# Fitting a helical minibinder to a response regulator

How does a small protein cover a patch that is greasy in the middle and charged around the edge? Nonpolar side chains need closely fitting neighbours, while charged ones need water or a polar partner. That is the problem posed by this target, a response regulator with a CheY-like receiver domain and a winged-helix DNA-binding domain.

The target sequence, which may cover just one domain: MFAENEVEIVLVEDNPNDRELALRALKKNKIANNIVVLEDGEQAIDYLYGRGEFGDRDINVNPRLVLLDLKLPKMDGLDVLKVIKSDPDKKMIPVVMLTSSKEESDVVESYRLGVNSYIVKPVDFDNFVEAIRNIGFYWLLMNESPNKKE

The starting binder, 70 residues in three helices: SLAEAYRRLHTLEELRDMRAMAIAIKRLWKFVGLEKDPEIWKEFMKLYNKTMKALKVVIAEKEKEEKANQ

Modelled complex:
């Protein structure tokens, strides 16, 4: 259990069915009690920067993980990702992109925008845990290689 | 060595970012319960400790250098 009152996971997903499936999958562990659910990219930015309905939020407390749907209304997932990864105070937040297919994940990866891992929807507990495993091993192995920045 | 690579390849700001991300990843692994699998946790912590040791040393060196140049 992490420190009290910290937000653990932000889920950004506009589709109510995909949202419900993700939340159900995460309820299997204590994770579901620590999820903030947002429905579009503008809401995600407002949350991260303490704007609008999130004006009382301490913006110095970052979520431990953002689950970010690629296809979002208003401000799409790539735009939200770019904002997060270009901000020196937020670029260390792990981001998992939610995509509709492996092919879609591969296209997003080719942009080299700093996505930490991917889940092809629907989200379930197994693919969620696997995405987190992949963040850890991929990132640490890349940082152990002397040739990693070519 | 890893520390030598970090000295050559990265700025102080980049190394601080790397340290922050490593810490965030470890906290996330513990949050999702991956520490409860002893085989995978042992492997992860071996890599994590090696990385953090090198980062700590090189960050401290570069911070000293920056302070001495002021």
């Amino acid at each position: 259990m992490f420190a009290e009152n910290e937000v653990e996971i932000v889920l950004v997903e506009d589709n109510p069915n995909d949202r419900e499936l993700a939340l159900r999958a995460l309820k299997k562990n204590k994770i579901a009690n620590n999820i903030v659910v947002l429905e579009d990219g503008e809401q995600a930015i407002d949350y991260l920067y303490g704007r609008g309905e999130f004006g009382d939020r301490d913006i110095n407390v970052n979520p431990r993980l953002v689950l970010l749907d690629l296809k979002l209304p208003k401000m799409d997932g790539l735009d939200v990702l770019k904002v997060i990864k270009s901000d020196p105070d937020k670029k260390m937040i792990p981001v998992v992109m939610l995509t509709s297919s492996k092919e879609e994940s591969d296209v997003v990866e080719s942009y080299r925008l700093g996505v930490n891992s991917y889940i092809v929807k629907p989200v379930d507990f197994d693919n969620f845990v696997e995405a987190i495993r992949n963040i850890g091993f991929y990132w640490l192995l890349m940082n152990e290689s002397p040739n990693k920045k070519e | 060595s890893l520390a030598e690579a970090y000295r050559r390849l990265h700025t102080l700001e980049e190394l601080r970012d790397m340290r922050a991300m490593a810490i965030a990843i470890k906290r996330l692994w513990k949050f999702v319960g991956l520490e409860k699998d002893p085989e995978i946790w042992k492997e992860f912590m071996k890599l994590y400790n090696k990385t953090m040791k090198a980062l700590k040393v090189v960050i401290a060196e570069k911070e000293k250098e920056e302070k001495a140049n002021q």

All structures here, and all effects on binding, come from a model's predictions and its scoring of the interface, not from measurement. Each variant is made from the best design so far, called the parent, and its replacements are kept only if it outscores that parent.

## Tyrosine 6 to glutamate, leucine 47 to proline

Q: Binder Tyr6 hydrogen bonds to the backbone of target Asn143, and binder Leu47, in the third helix, lies against target Phe137, Leu140 and Leu141. What do glutamate and proline do here?

A: The modelled interaction gets weaker. Glu6 finds no lasting partner, and Pro47 keeps only Leu140. Proline may strain the helix, but either replacement could be responsible.

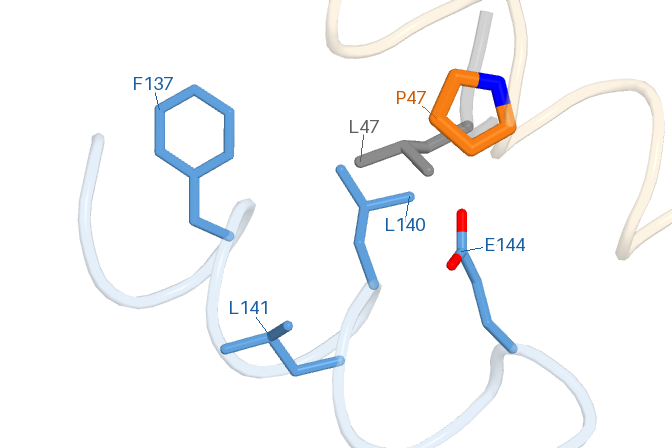
Leucine 47 to proline, with the old side chain gray, the new one orange, and target Phe137, Leu140, Leu141 and Glu144 blue. Only one of the repeated predictions is pictured each time, with dashes for its possible hydrogen bonds; the text follows the consensus of the predictions, so the two can differ.

## Leucine 9 to tyrosine, alanine 20 to phenylalanine

Q: Binder Leu9 grazes target Pro146 and Lys149, while binder Ala20 rests on target Met92. How do two aromatic rings fare?

A: The pair is predicted to be harmless, with no gain either. Neither ring settles against the target, so the extra bulk seems to go unused.

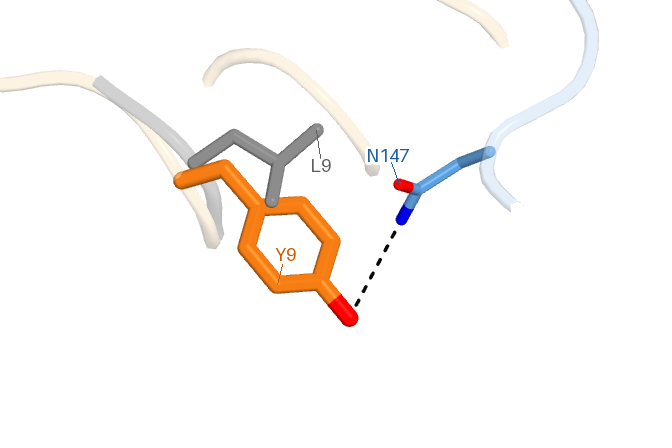
Leucine 9 to tyrosine near target Asn147, with the old binder overlaid on the new pose.

## Phenylalanine 31 to histidine

Q: Late in the second helix, binder Phe31 touches the target's Ile31. What comes of a more polar ring?

A: This variant is expected to be a weaker binder. His31 meets target Val7 instead, and binder Leu28 loses target Leu65. Histidine is probably a poorer match for these nonpolar neighbours.

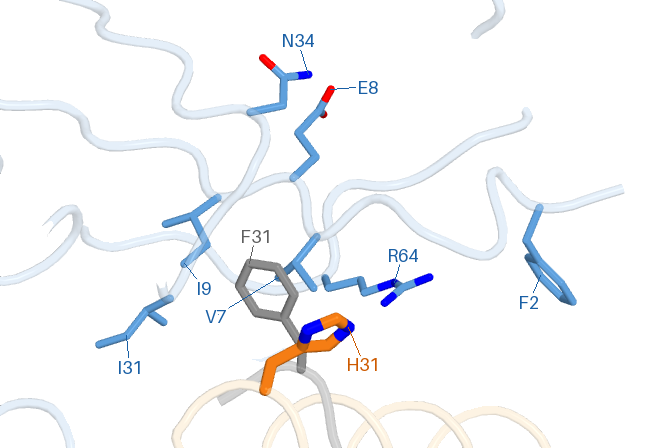
Phenylalanine 31 to histidine, with target residues including Val7, Ile9, Ile31 and Arg64.

## Isoleucine 25 to glycine

Q: Binder Ile25, midway along the second helix, sits against target Ile135 and Trp139. What if its side chain goes?

A: The replacement is predicted to be harmful. Gly25 only skims target Ile135 and Gly136, although binder Leu28 picks up Ile135. Glycine likely leaves a gap and makes the helix less stable.

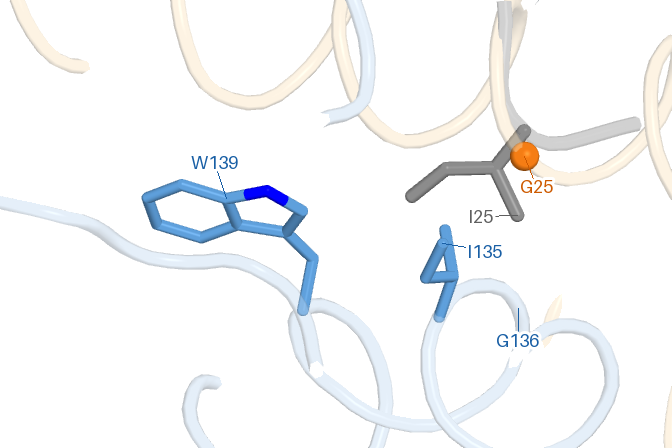
Isoleucine 25 to glycine beside target Ile135, Gly136 and Trp139.

## Leucine 47 to tyrosine

Q: Binder Leu47 spans target Phe137, Leu140 and Leu141. How does tyrosine compare?

A: By the score it is about level with the parent, which stays. Tyr47 holds only Leu140, while binder Phe31 gains target Arg64. The position appears to have room for a ring without profiting from it.

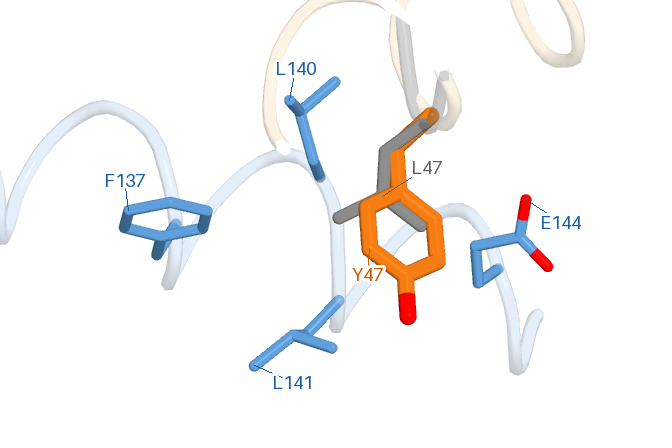
Leucine 47 to tyrosine among target Phe137, Leu140, Leu141 and Glu144.

## Leucine 34 to glutamine

Q: From the loop between the second and third helices, binder Leu34 contacts target Val129, Ile132 and Arg133. What does a polar amide do there?

A: The modelled interaction gets much weaker. The binder can no longer be placed reliably, so its new contacts are unknown. Leucine plausibly shields a nonpolar patch where glutamine would lack hydrogen bond partners.

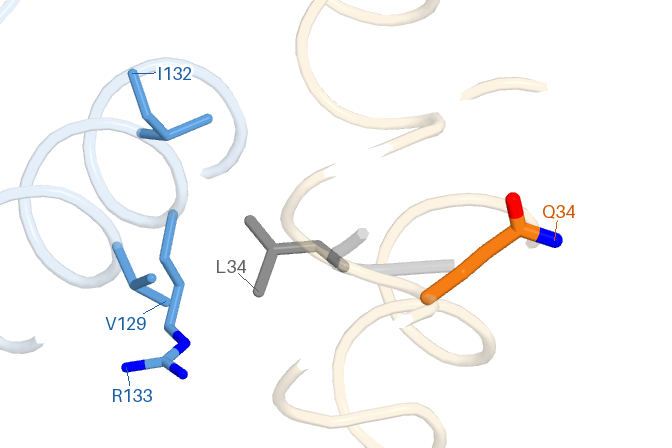
Leucine 34 to glutamine, with target Val129, Ile132 and Arg133.

## Threonine 51 to glutamine

Q: On the third helix, binder Thr51 contacts target Leu140. What does the same amide do here?

A: The variant is expected to be a stronger binder, and it becomes the parent. Gln51 lies against target Leu140 and Asn143, and hydrogen bonds to Glu144 and the backbone of Leu140. Its extra length probably reaches polar groups that threonine cannot, while preserving the nonpolar contact.

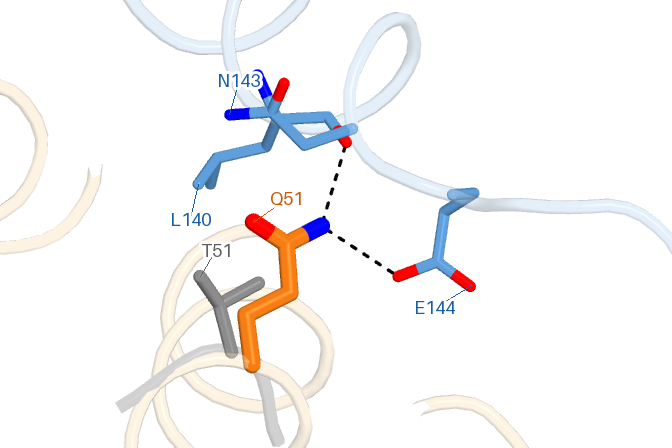
Threonine 51 to glutamine beside target Leu140, Asn143 and Glu144.

## Leucine 2 to tyrosine

Q: Near the binder's amino terminus, Leu2 leans on target Glu144. What follows from putting tyrosine there?

A: The result is inferior by the score. Tyr2 touches target Glu144 and Ser145, but binder Leu47 loses target Phe137 and Glu144. The ring may gain its contact by disturbing the third helix's fit.

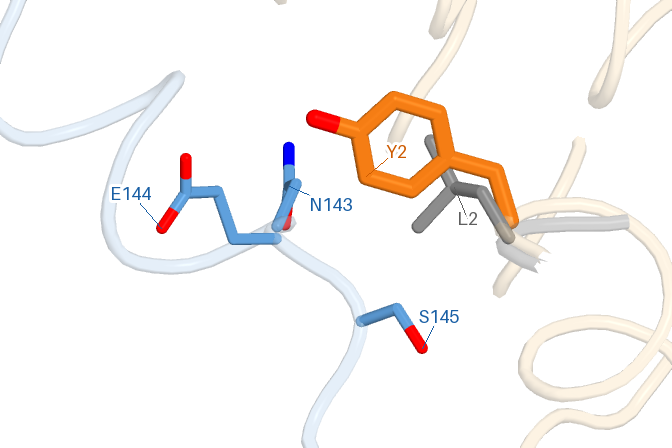
Leucine 2 to tyrosine near target Asn143, Glu144 and Ser145.

## Leucine 47 to tyrosine, lysine 50 to isoleucine

Q: Binder Leu47 now touches target Phe137, Leu140, Leu141 and Glu144, and binder Lys50 forms a salt bridge with that glutamate. What happens when both change?

A: A much weaker binder is expected. Tyr47 keeps Leu140 and Glu144, Ile50 has no stable contact, and binder Gln51 loses its hydrogen bond to Glu144. Since Tyr47 alone is tolerated in the earlier parent, losing the lysine is the likelier cause.

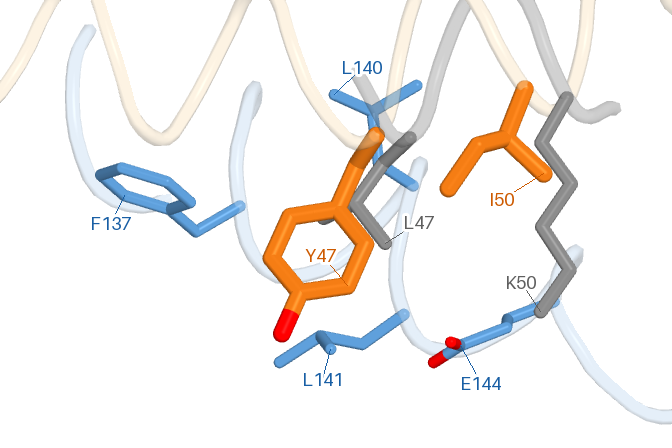
Leucine 47 to tyrosine and lysine 50 to isoleucine, with target Phe137, Leu140, Leu141 and Glu144.

## Aspartate 17 to methionine

Q: Binder Asp17, on the second helix, makes a salt bridge with target Lys91. How does a flexible nonpolar chain fare instead?

A: It is predicted to be very harmful. Met17 touches target Met92, the salt bridge is gone, and binder Ala20 and Ala24 lose target Met92 and Pro94. The charge pair may help hold this stretch of helix in place.

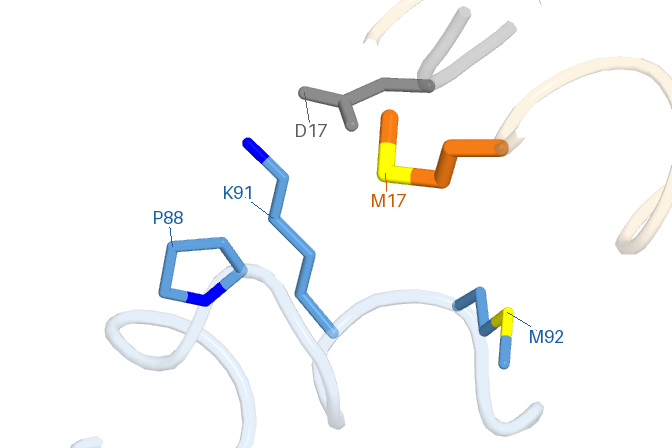
Aspartate 17 to methionine near target Pro88, Lys91 and Met92.

## Lysine 50 to tyrosine

Q: Binder Lys50 pairs its positive charge with target Glu144. What does tyrosine make of this position?

A: The modelled interaction becomes far weaker. Tyr50 rests against Glu144, but the salt bridge disappears along with binder Gln51's hydrogen bond to that residue. The Ile50 variant loses the same two links, suggesting that lysine positions the glutamate for Gln51.

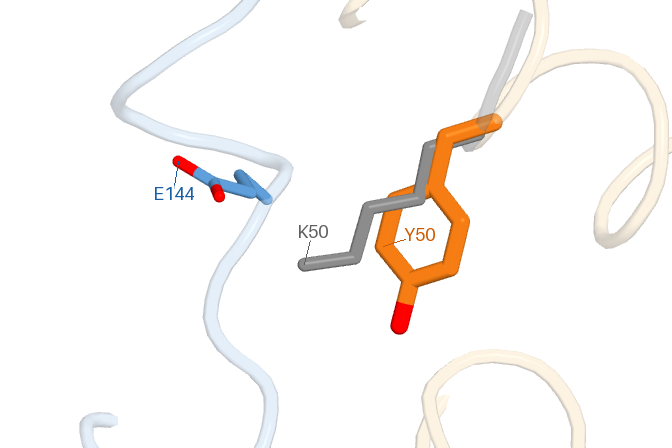
Lysine 50 to tyrosine beside target Glu144.

## Phenylalanine 31 to leucine, proline 38 to glutamate

Q: In this parent, binder Phe31 touches target Glu8, Ile9, Ile31, Ala32 and Arg64. Binder Pro38, early in the third helix, has no regular partner on the target. What does replacing both do?

A: The variant is superior by the score, and both replacements pass into the new parent. Leu31 contacts just target Ile9, Glu38 stays off the target, and binder Trp29 regains its packing against target Ile132. The contacts do not readily explain the gain. Leucine may fit more easily, or glutamate may suit the helix, but neither is tested alone.

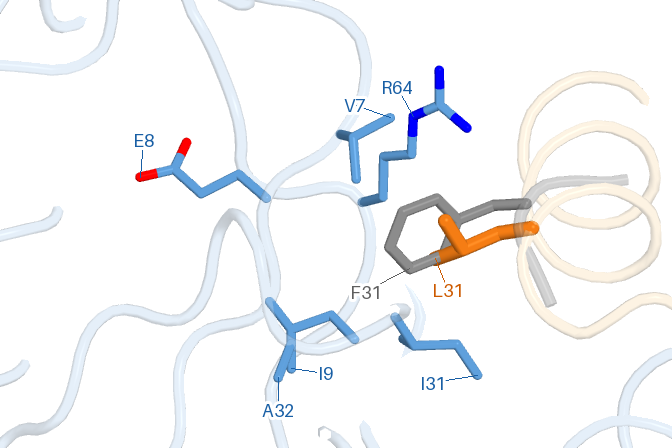
Phenylalanine 31 to leucine, with target residues including Glu8, Ile9, Ile31, Ala32 and Arg64.

## Aspartate 17 to glutamate, methionine 18 to glutamine

Q: Binder Asp17 bridges to target Lys91 and touches Met92, while binder Met18 lies on target Trp139 and Asn143. What about a longer acid and an amide?

A: Together they are predicted to be very harmful. Glu17 keeps only Met92, and Gln18 only Trp139. Preserving the charge does not preserve the salt bridge, perhaps because length matters, though the added polarity at 18 could also be at fault.

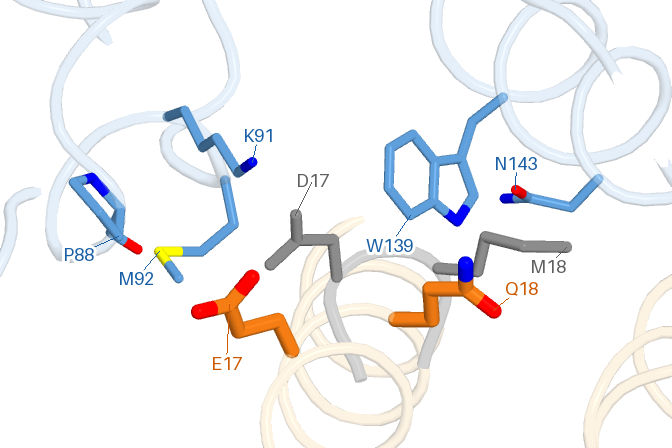
Aspartate 17 to glutamate and methionine 18 to glutamine, with target Pro88, Lys91, Met92, Trp139 and Asn143.

## Leucine 9 to phenylalanine, leucine 34 to valine

Q: Binder Leu9 now touches target Asn147, and binder Leu34 covers target Val129, Ile132 and Arg133. What if both stay nonpolar but change shape?

A: This is expected to be a far weaker binder. Phe9 moves to target Pro146, and Val34 only brushes Ile132. Valine may be too short for the patch, although a contribution from Phe9 cannot be excluded.

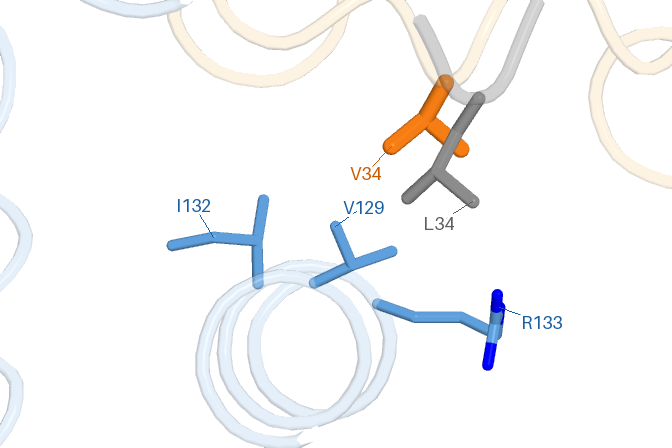
Leucine 34 to valine, with target Val129, Ile132 and Arg133.

## Tyrosine 6 to methionine, methionine 21 to lysine

Q: Binder Tyr6 hydrogen bonds to the backbone of target Asn143, and binder Met21 nestles against target Met92 and Trp139. How do methionine and lysine compare?

A: They are far inferior by the score, and the model settles on no trustworthy arrangement. A charge among nonpolar neighbours is probably costly, and methionine cannot donate tyrosine's hydrogen bond. The two effects are not separated.

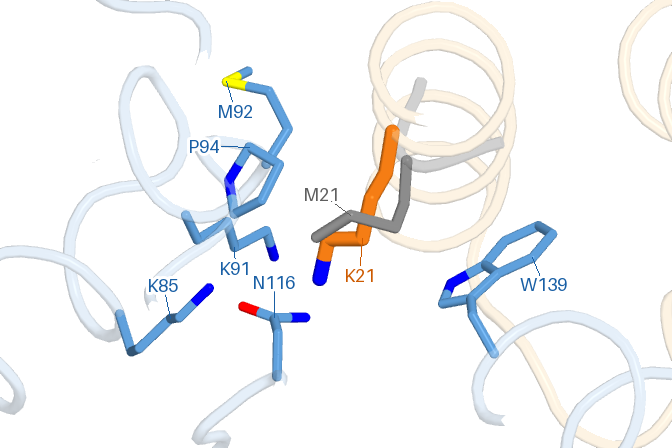
Methionine 21 to lysine, with target residues including Met92, Pro94 and Trp139.

## Phenylalanine 44 to valine

Q: Binder Phe44 reaches from the third helix to target Gly136 and Leu140. What does a smaller, branched side chain do?

A: The modelled interaction weakens sharply. Val44 hardly reaches Leu140, binder Trp29 loses target Phe137, and binder Leu34 loses target Val129 and Ile132. The ring likely fills the hollow above the glycine and supports the surrounding packing.

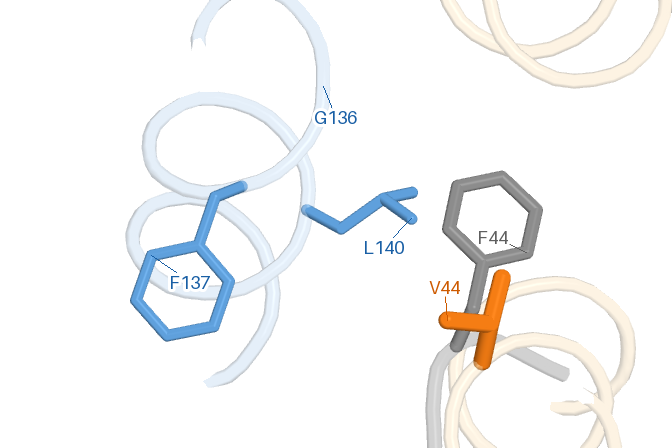
Phenylalanine 44 to valine beside target Gly136, Phe137 and Leu140.

## Methionine 21 to aspartate

Q: Binder Met21 contacts target Met92 and Trp139, with target lysines nearby. How does a negative charge fare?

A: A much weaker binder is predicted. Asp21 retains Trp139 but loses Met92. Taken with the Lys21 variant, this suggests that the spot prefers a nonpolar chain to a charge of either sign.

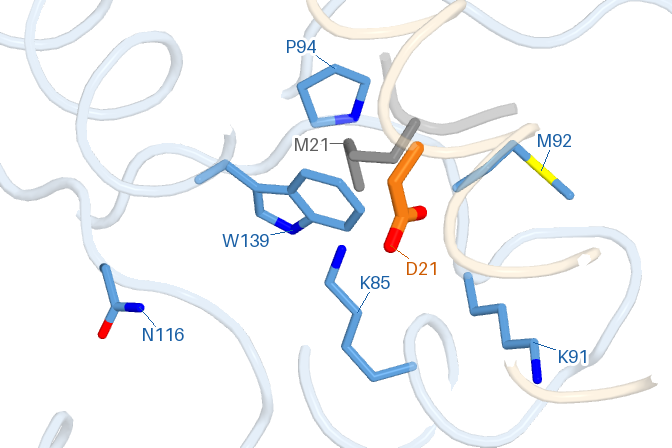
Methionine 21 to aspartate, with target residues including Lys85, Lys91, Met92 and Trp139.

## Leucine 34 to glutamate

Q: Binder Leu34 touches the target's positive Arg133 as well as Val129 and Ile132. What happens with an acid here?

A: The replacement is predicted to be very harmful. As with glutamine, the binder's placement is too uncertain to read contacts from. Any attraction to the arginine apparently fails to repay the loss of nonpolar packing.

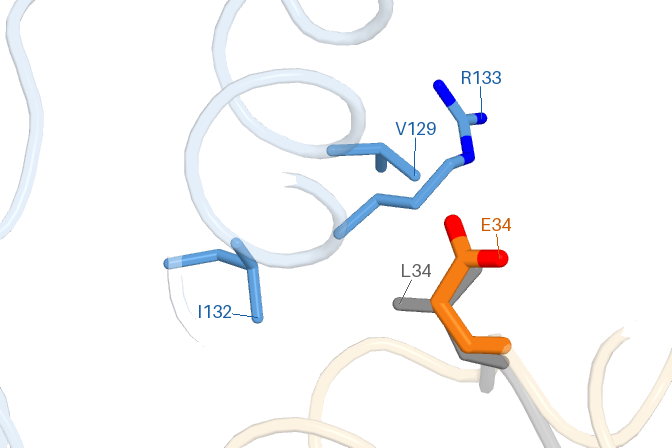
Leucine 34 to glutamate, overlaid on the parent's pose, with target Val129, Ile132 and Arg133.

## Alanine 22 to tyrosine

Q: Binder Ala22 makes only glancing contact with target Trp139. What does a large aromatic side chain change?

A: The variant is far inferior by the score. Tyr22 packs against target Trp139 and Leu140 and hydrogen bonds to Asn143, but the binder shifts. Its Tyr6 loses the backbone bond to target Asn143, and its Asp17 loses the salt bridge to target Lys91. Making room for the ring seems to cost more than the new contacts return.

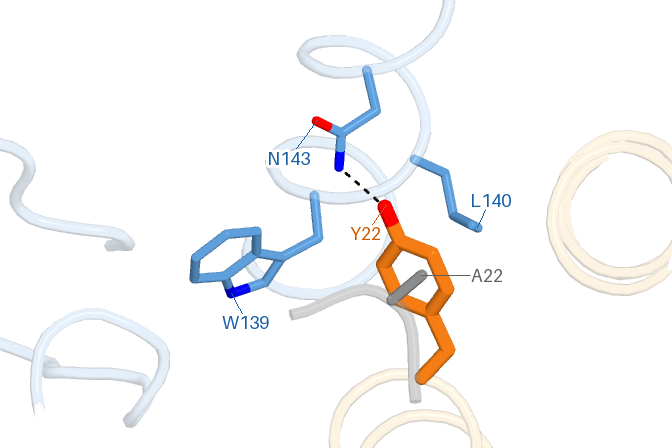
Alanine 22 to tyrosine beside target Trp139, Leu140 and Asn143.

## The resulting design

The best design carries threonine 51 to glutamine, phenylalanine 31 to leucine and proline 38 to glutamate. It is expected to be a much stronger binder than the starting design, and its interface is modelled with confidence.

Its sequence: SLAEAYRRLHTLEELRDMRAMAIAIKRLWKLVGLEKDEEIWKEFMKLYNKQMKALKVVIAEKEKEEKANQ

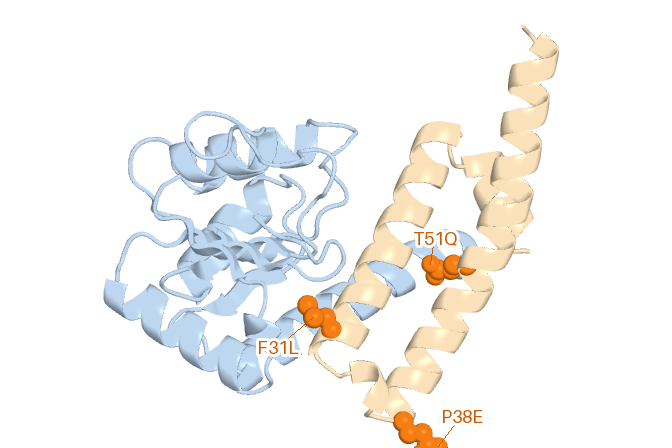
The final complex, with the target pale blue, the binder pale orange, and side chains that differ from the start as orange spheres.

## What this target wants from a binder

The predictions favor a closely fitted nonpolar centre along the target helix bearing Ile132, Gly136, Trp139 and Leu140. On the binder, that means methionine at 21, isoleucine at 25, leucine in the loop at 34 and a large ring at 44. Binder Leu28, Trp29 and Val32 also contact this helix, though no variant tests them. Position 47 accepts leucine or tyrosine, and 31 appears to prefer a nonpolar side chain.

At the rim, the predictions favor polar partners with suitable reach. Binder Asp17 pairs with target Lys91, binder Lys50 and Gln51 share target Glu144, and Gln51 and Tyr6 hydrogen bond to the target's backbone.

They disfavor charge at 21, polar groups at 34, shrinking 25 or 44, bulky rings at 2 or 22, and trading either tested salt bridge for packing. A new contact looks most useful when the binder's key existing contacts survive alongside it.